Student: The target is the UPF0235 protein CMH81_03230 from Nitrospirales, possibly just one domain of it: MGRPLVATSQNSTIVTVRVLPRSSHDKICGVVDGIIRLRVSAPPVDGKANARCITLLSKELGIPVSAVQIMRGERSRVKLLRIQGMSEHEIFTKLE

The starting binder is a nanobody, numbered sequentially along its chain: EVQLVESGGGLVQAGGSLRLSCVASGITIRGHVLAWYRQPPGNERDWVATILDDRLFYADSVKGRFTVSRDNAKNTLYLQMNSLEPEDTATYYCWDLDNDIWGQGTLVTVSS

Structure prediction before any mutation:
Amino acid sequence: MGRPLVATSQNSTIVTVRVLPRSSHDKICGVVDGIIRLRVSAPPVDGKANARCITLLSKELGIPVSAVQIMRGERSRVKLLRIQGMSEHEIFTKLE
Amino acid sequence: EVQLVESGGGLVQAGGSLRLSCVASGITIRGHVLAWYRQPPGNERDWVATILDDRLFYADSVKGRFTVSRDNAKNTLYLQMNSLEPEDTATYYCWDLDNDIWGQGTLVTVSS
Repeated sequence: MGRPLVATSQNSTIVTVRVLPRSSHDKICGVVDGIIRLRVSAPPVDGKANARCITLLSKELGIPVSAVQIMRGERSRVKLLRIQGMSEHEIFTKLE
Repeated sequence: EVQLVESGGGLVQAGGSLRLSCVASGITIRGHVLAWYRQPPGNERDWVATILDDRLFYADSVKGRFTVSRDNAKNTLYLQMNSLEPEDTATYYCWDLDNDIWGQGTLVTVSS
């Protein structure tokens, strides 16, 4: 039997996201006070906003969508997320 | 009126301990996602710890030294800070993520 193809860190990082008012396209707006600010082309409290947040973060961080999980705040503009395989510093450096 | 009020900050020598409290009024914190953040002088706020139900999450810089806890009966969030270092000097804020409400902060100064 082959060994695992990828040795991944089991570390996960909890981050907080504030979804700003809707815009015409999805974008990261930066990190302010340790909070990731972003806009998506869906209302912030909509289930479509959740999927767009996950996709946007996955793309911007260069990680699979499965590494991004909403833990709470699915119907809120403030969402608590888990990011697997990256430290807080790595995440914030990429999103600034 | 909805408020979060932090207390327990002060001046402490390196290696010491402090326990911060965040008392909520006008809302019930049971079941909420609650967090501690801190703002070192001249810097932005940094995440410290989050409590989600019985799950506890910590920034790497405080793991093993700080403990977040909650007493729902007293409507209070706590932060036990041990082995304090000068780098822990900051104003500490509690945050109720469900209501998006911050406290006004309590200053912790750790001297060498």

How does it sit?

Tutor: Every structure here is computed, and each effect on binding comes from calculation rather than experiment. The nanobody lies across the target's strands. In CDR1, Val33 rests against target Arg72. In CDR2, Leu52 and Phe57 cover target Met71, Phe57 also reaches Ile14, and Asp53 pairs with Arg72. In CDR3, Trp95, Leu97 and Asp100 gather around target Val78, with Asp100 bridging to Arg18. Framework residues add contacts around target Asp33 and Ile35.

Student: What does the binder swap V33N do?

Tutor: It is predicted to diminish binding sharply. Val33 lies against target Arg72, while the asparagine candidate has no reliable placement. Arginine has a hydrocarbon stem, which plausibly suits valine better than a polar amide.

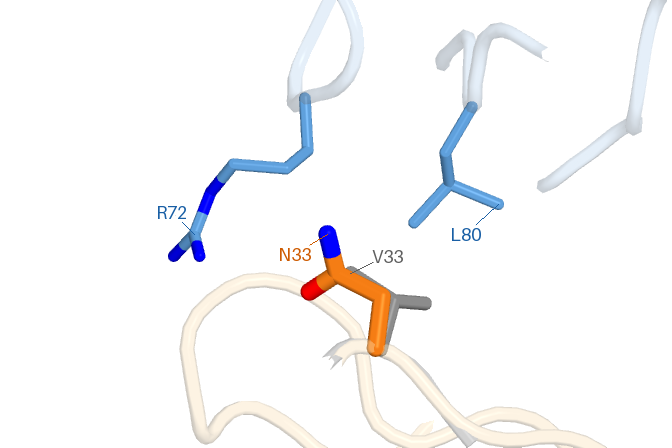
V33N on the earlier pose near target Arg72 and Leu80, with the old side chain gray, the new orange and target residues blue. The close-ups each come from a single predicted structure, whose polar contacts are dashed; the discussion ignores those that don't recur across predictions.

Student: And F57G with L97P?

Tutor: Predicted binding is far weaker, and the pose becomes uncertain. Glycine removes the ring covering target Ile14 and Met71, while proline constrains the backbone where leucine met target Val78. Either could be responsible.

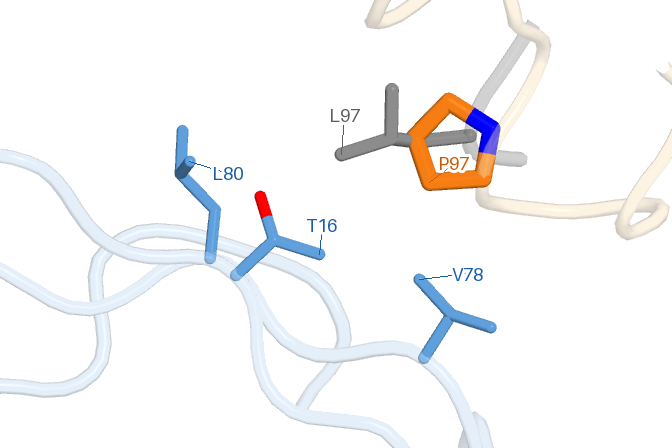
L97P on the earlier pose, beside target Thr16, Val78 and Leu80.

Student: How about G31E with F57V?

Tutor: This pair is also predicted to diminish binding greatly, leaving no dependable pose. Binder Gly31 only grazed target Arg72. Valine may be too short to replace Phe57 against target Ile14 and Met71, but the new glutamate could contribute too.

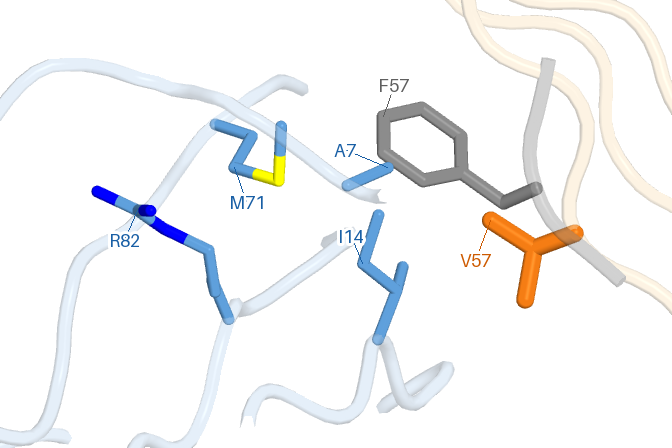
F57V with target Ala7, Ile14, Met71 and Arg82.

Student: What happens with V33T?

Tutor: Predicted binding is much weaker, with no settled placement. Threonine has nearly valine's shape but trades a methyl for a hydroxyl. Together with asparagine, that suggests the spot against target Arg72 needs a nonpolar side chain.

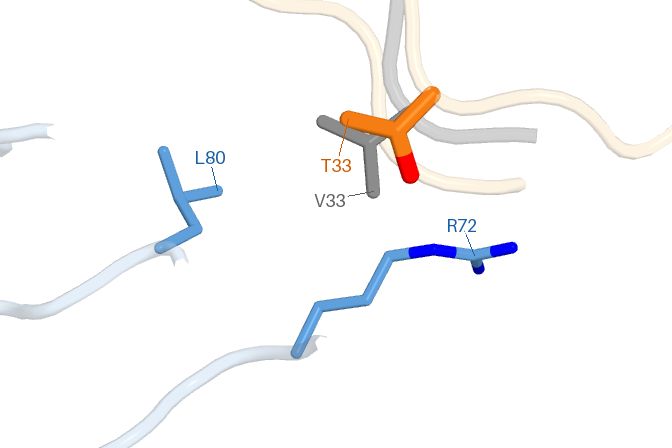
V33T beside target Arg72 and Leu80.

Student: And L97T alone?

Tutor: It is predicted to diminish binding heavily. Leucine gave target Val78 a hydrophobic partner, and threonine is shorter and more polar. That probably matters, though the new pose is too uncertain to inspect.

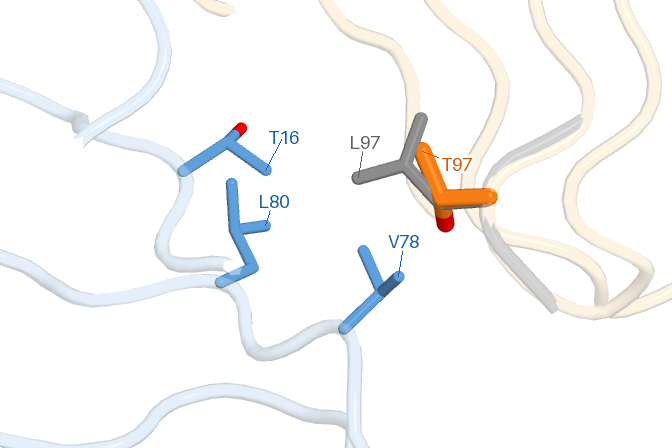
L97T on the earlier pose, near target Thr16, Val78 and Leu80.

Student: What about a larger residue, L97Y?

Tutor: Again predicted binding is far weaker, and the candidate cannot be placed reliably. Since both smaller and larger replacements suffer, I infer that the site by target Val78 favors leucine's size and aliphatic shape.

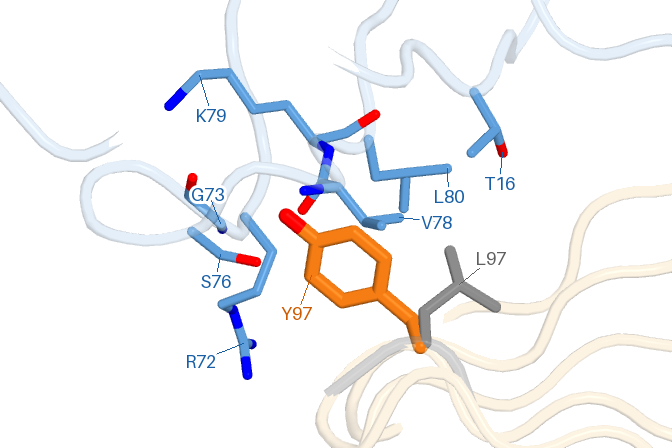
L97Y on the earlier pose, among target Thr16, Arg72, Val78 and Leu80.

Student: How does L52Q with R55F fare?

Tutor: Predicted binding is much weaker, without a trustworthy pose. Phenylalanine removes a positive charge near target Arg82, but glutamine makes the contact with target Met71 and Arg72 polar. Their effects can't be separated.

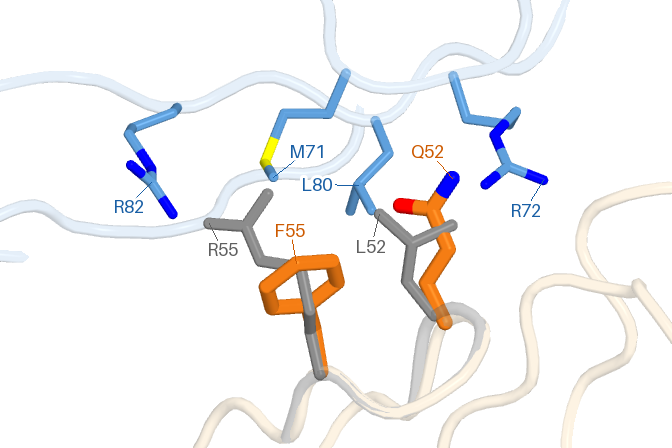
L52Q and R55F on the earlier pose, with target Met71, Arg72, Leu80 and Arg82.

Student: And L52F with D100S?

Tutor: Together they are predicted to diminish binding severely, and the placement is unresolved. Phenylalanine might crowd target Met71 and Arg72, while serine cannot keep binder Asp100's salt bridge to target Arg18.

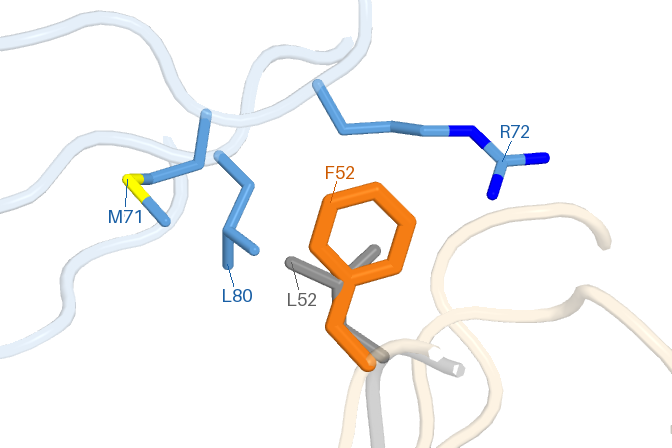
L52F near target Met71, Arg72 and Leu80.

Student: What of L52A with D53Q?

Tutor: Predicted binding is far weaker, with no clear pose. Alanine offers target Met71 and Arg72 less surface, and glutamine lacks the charge that paired with Arg72. Leu52 looks useful, but each swap there has a companion that could share the blame.

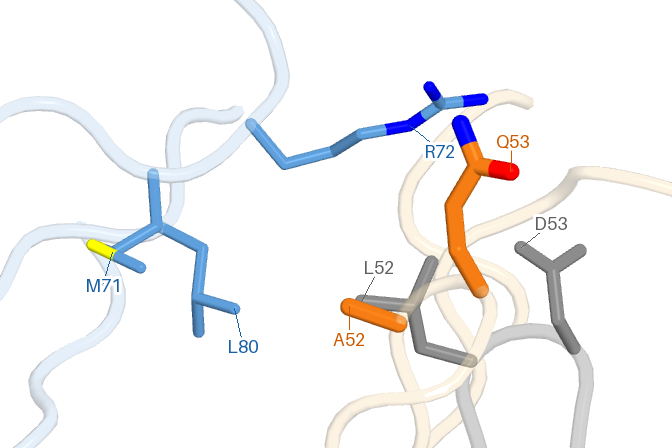
L52A and D53Q with target Met71, Arg72 and Leu80.

Student: And D53E with D54Q?

Tutor: This candidate is predicted to boost binding and becomes the best design so far. Glu53 keeps the salt bridge to target Arg72 with a longer side chain, while binder position 54 has no steady contact before or after. Binder Leu97 also gains contact with target Leu80. A subtle reseating may help, but neither swap can take sole credit.

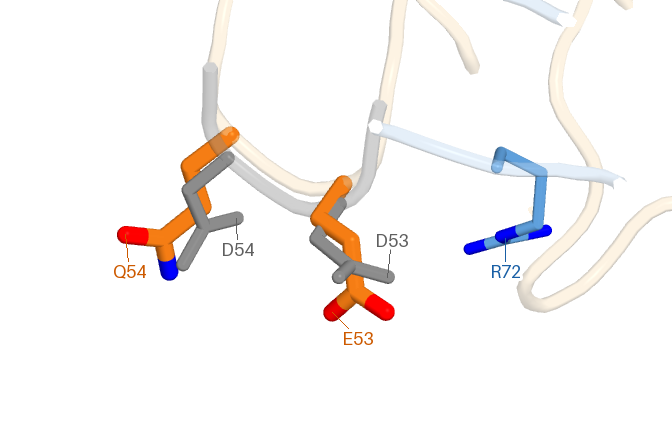
D53E and D54Q near target Arg72.

Student: On that background, what do V33E and D98Q do?

Tutor: They are predicted to diminish binding greatly, and the pose is in doubt. Binder Asp98 bridges to target Arg72 in the best design so far, and glutamine removes that charge. Glutamate also replaces the nonpolar Val33, so an acid near Arg72 evidently isn't enough in itself.

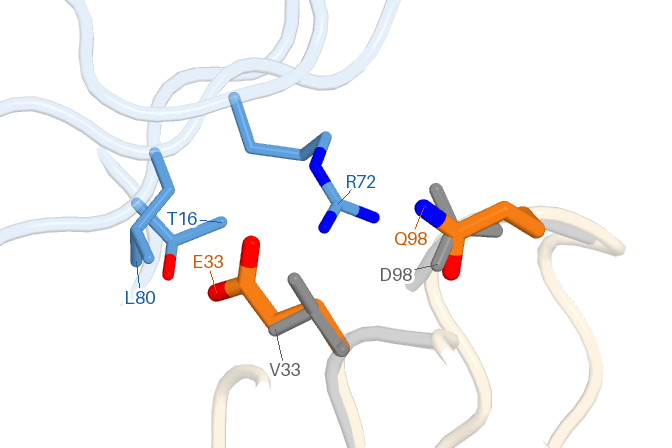
V33E and D98Q on the earlier pose, with target Thr16, Arg72 and Leu80.

Student: What about R55E?

Tutor: Predicted binding is stronger, so this swap is carried forward too. Binder Arg55 sat near target Arg82, positive against positive, whereas Glu55 forms a salt bridge with it. Turning repulsion into attraction apparently outweighs two losses: binder Arg45's backbone hydrogen bond to target Gly34, and binder Leu97's contact with target Leu80.

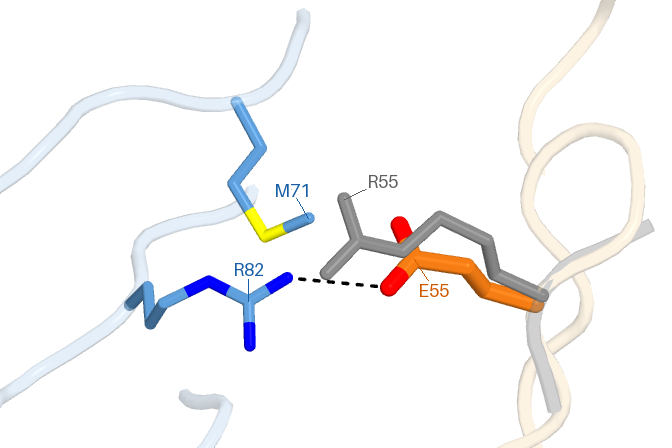
R55E beside target Met71 and Arg82.

Student: And F57T?

Tutor: It is predicted to diminish binding sharply. Phenylalanine sits snugly against target Ile14, but threonine only brushes it. This single swap suggests that a large hydrophobic side chain is needed to span the gap, consistent with the glycine and valine candidates.

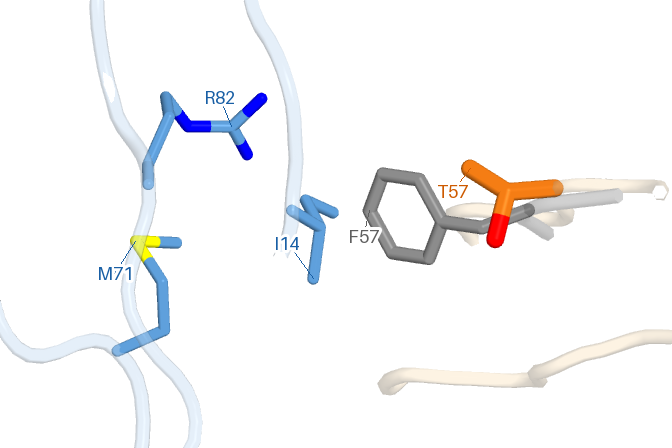
F57T with target Ile14, Met71 and Arg82.

Student: How do E53N and L97K fare together?

Tutor: Predicted binding is much weaker, and no convincing pose emerges. By now binder Glu53 only skims target Arg72, so I suspect the lysine, which puts a charge where leucine met target Val78. The pairing leaves that unproven.

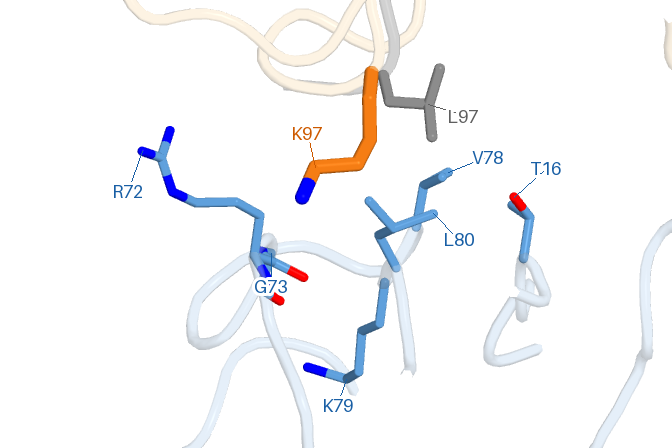
L97K on the earlier pose, among target Thr16, Arg72, Val78 and Leu80.

Student: And G31D with H32L?

Tutor: They are predicted to boost binding, giving a new best design so far. Binder position 31 keeps its backbone hydrogen bond to target Arg72, which Leu32 lightly touches where histidine had no steady contact. Target Leu80 regains binder Leu97 and loses binder Val33. These small shifts don't clearly explain the gain.

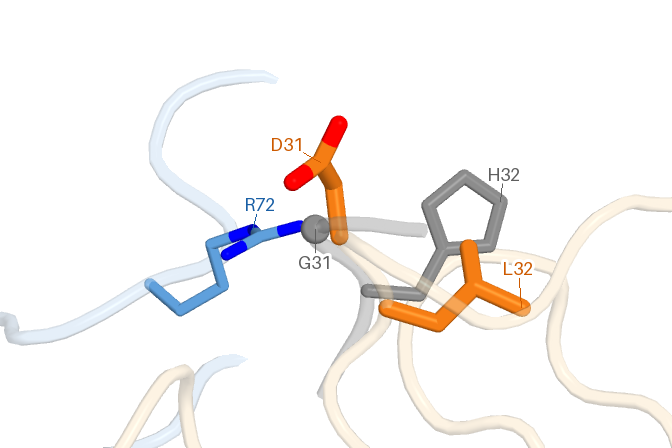
G31D and H32L near target Arg72.

Student: What about D31H with L32I?

Tutor: Predicted binding is essentially unchanged, so Asp31 and Leu32 stay. Histidine keeps the backbone hydrogen bond to target Arg72, and isoleucine touches it just as lightly. A bond through the backbone can survive a side-chain change, and the negative charge at 31 seems dispensable.

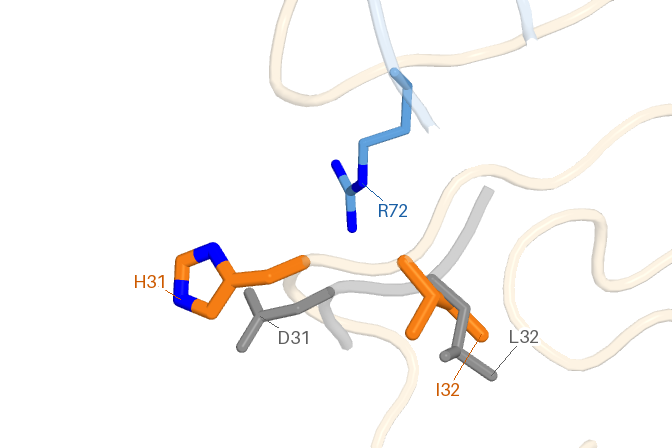
D31H and L32I beside target Arg72.

Student: Which design comes out best overall?

Tutor: The one carrying G31D, H32L, D53E, D54Q and R55E, with far stronger predicted binding than the start and a confidently modelled interface: EVQLVESGGGLVQAGGSLRLSCVASGITIRDLVLAWYRQPPGNERDWVATILEQELFYADSVKGRFTVSRDNAKNTLYLQMNSLEPEDTATYYCWDLDNDIWGQGTLVTVSS

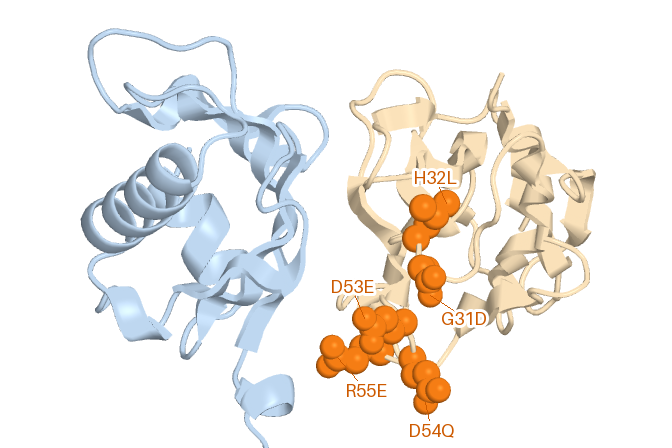
The final complex, with the target pale blue, the binder pale orange and side chains that differ from the start as orange spheres.

Student: So what does this target want from a binder?

Tutor: The predictions favor hydrophobic contacts flanked by acids. Single swaps give the clearest support for binder Val33 against target Arg72, Phe57 against target Ile14, and Leu97 against target Val78 and Leu80. Binder Leu52 on target Met71 seems worth keeping. Trp95 and the framework contacts persist, though no swap tests them.

The target's arginines each have an acidic partner on the binder: Glu55 for Arg82, Asp98 for Arg72 and Asp100 for Arg18, with only the first tested alone. Binder positions 31 and 32 allow some variety. The predictions argue against polar residues at binder position 33, small ones at 57, the tested replacements for leucine at 97, and a positive charge facing target Arg82.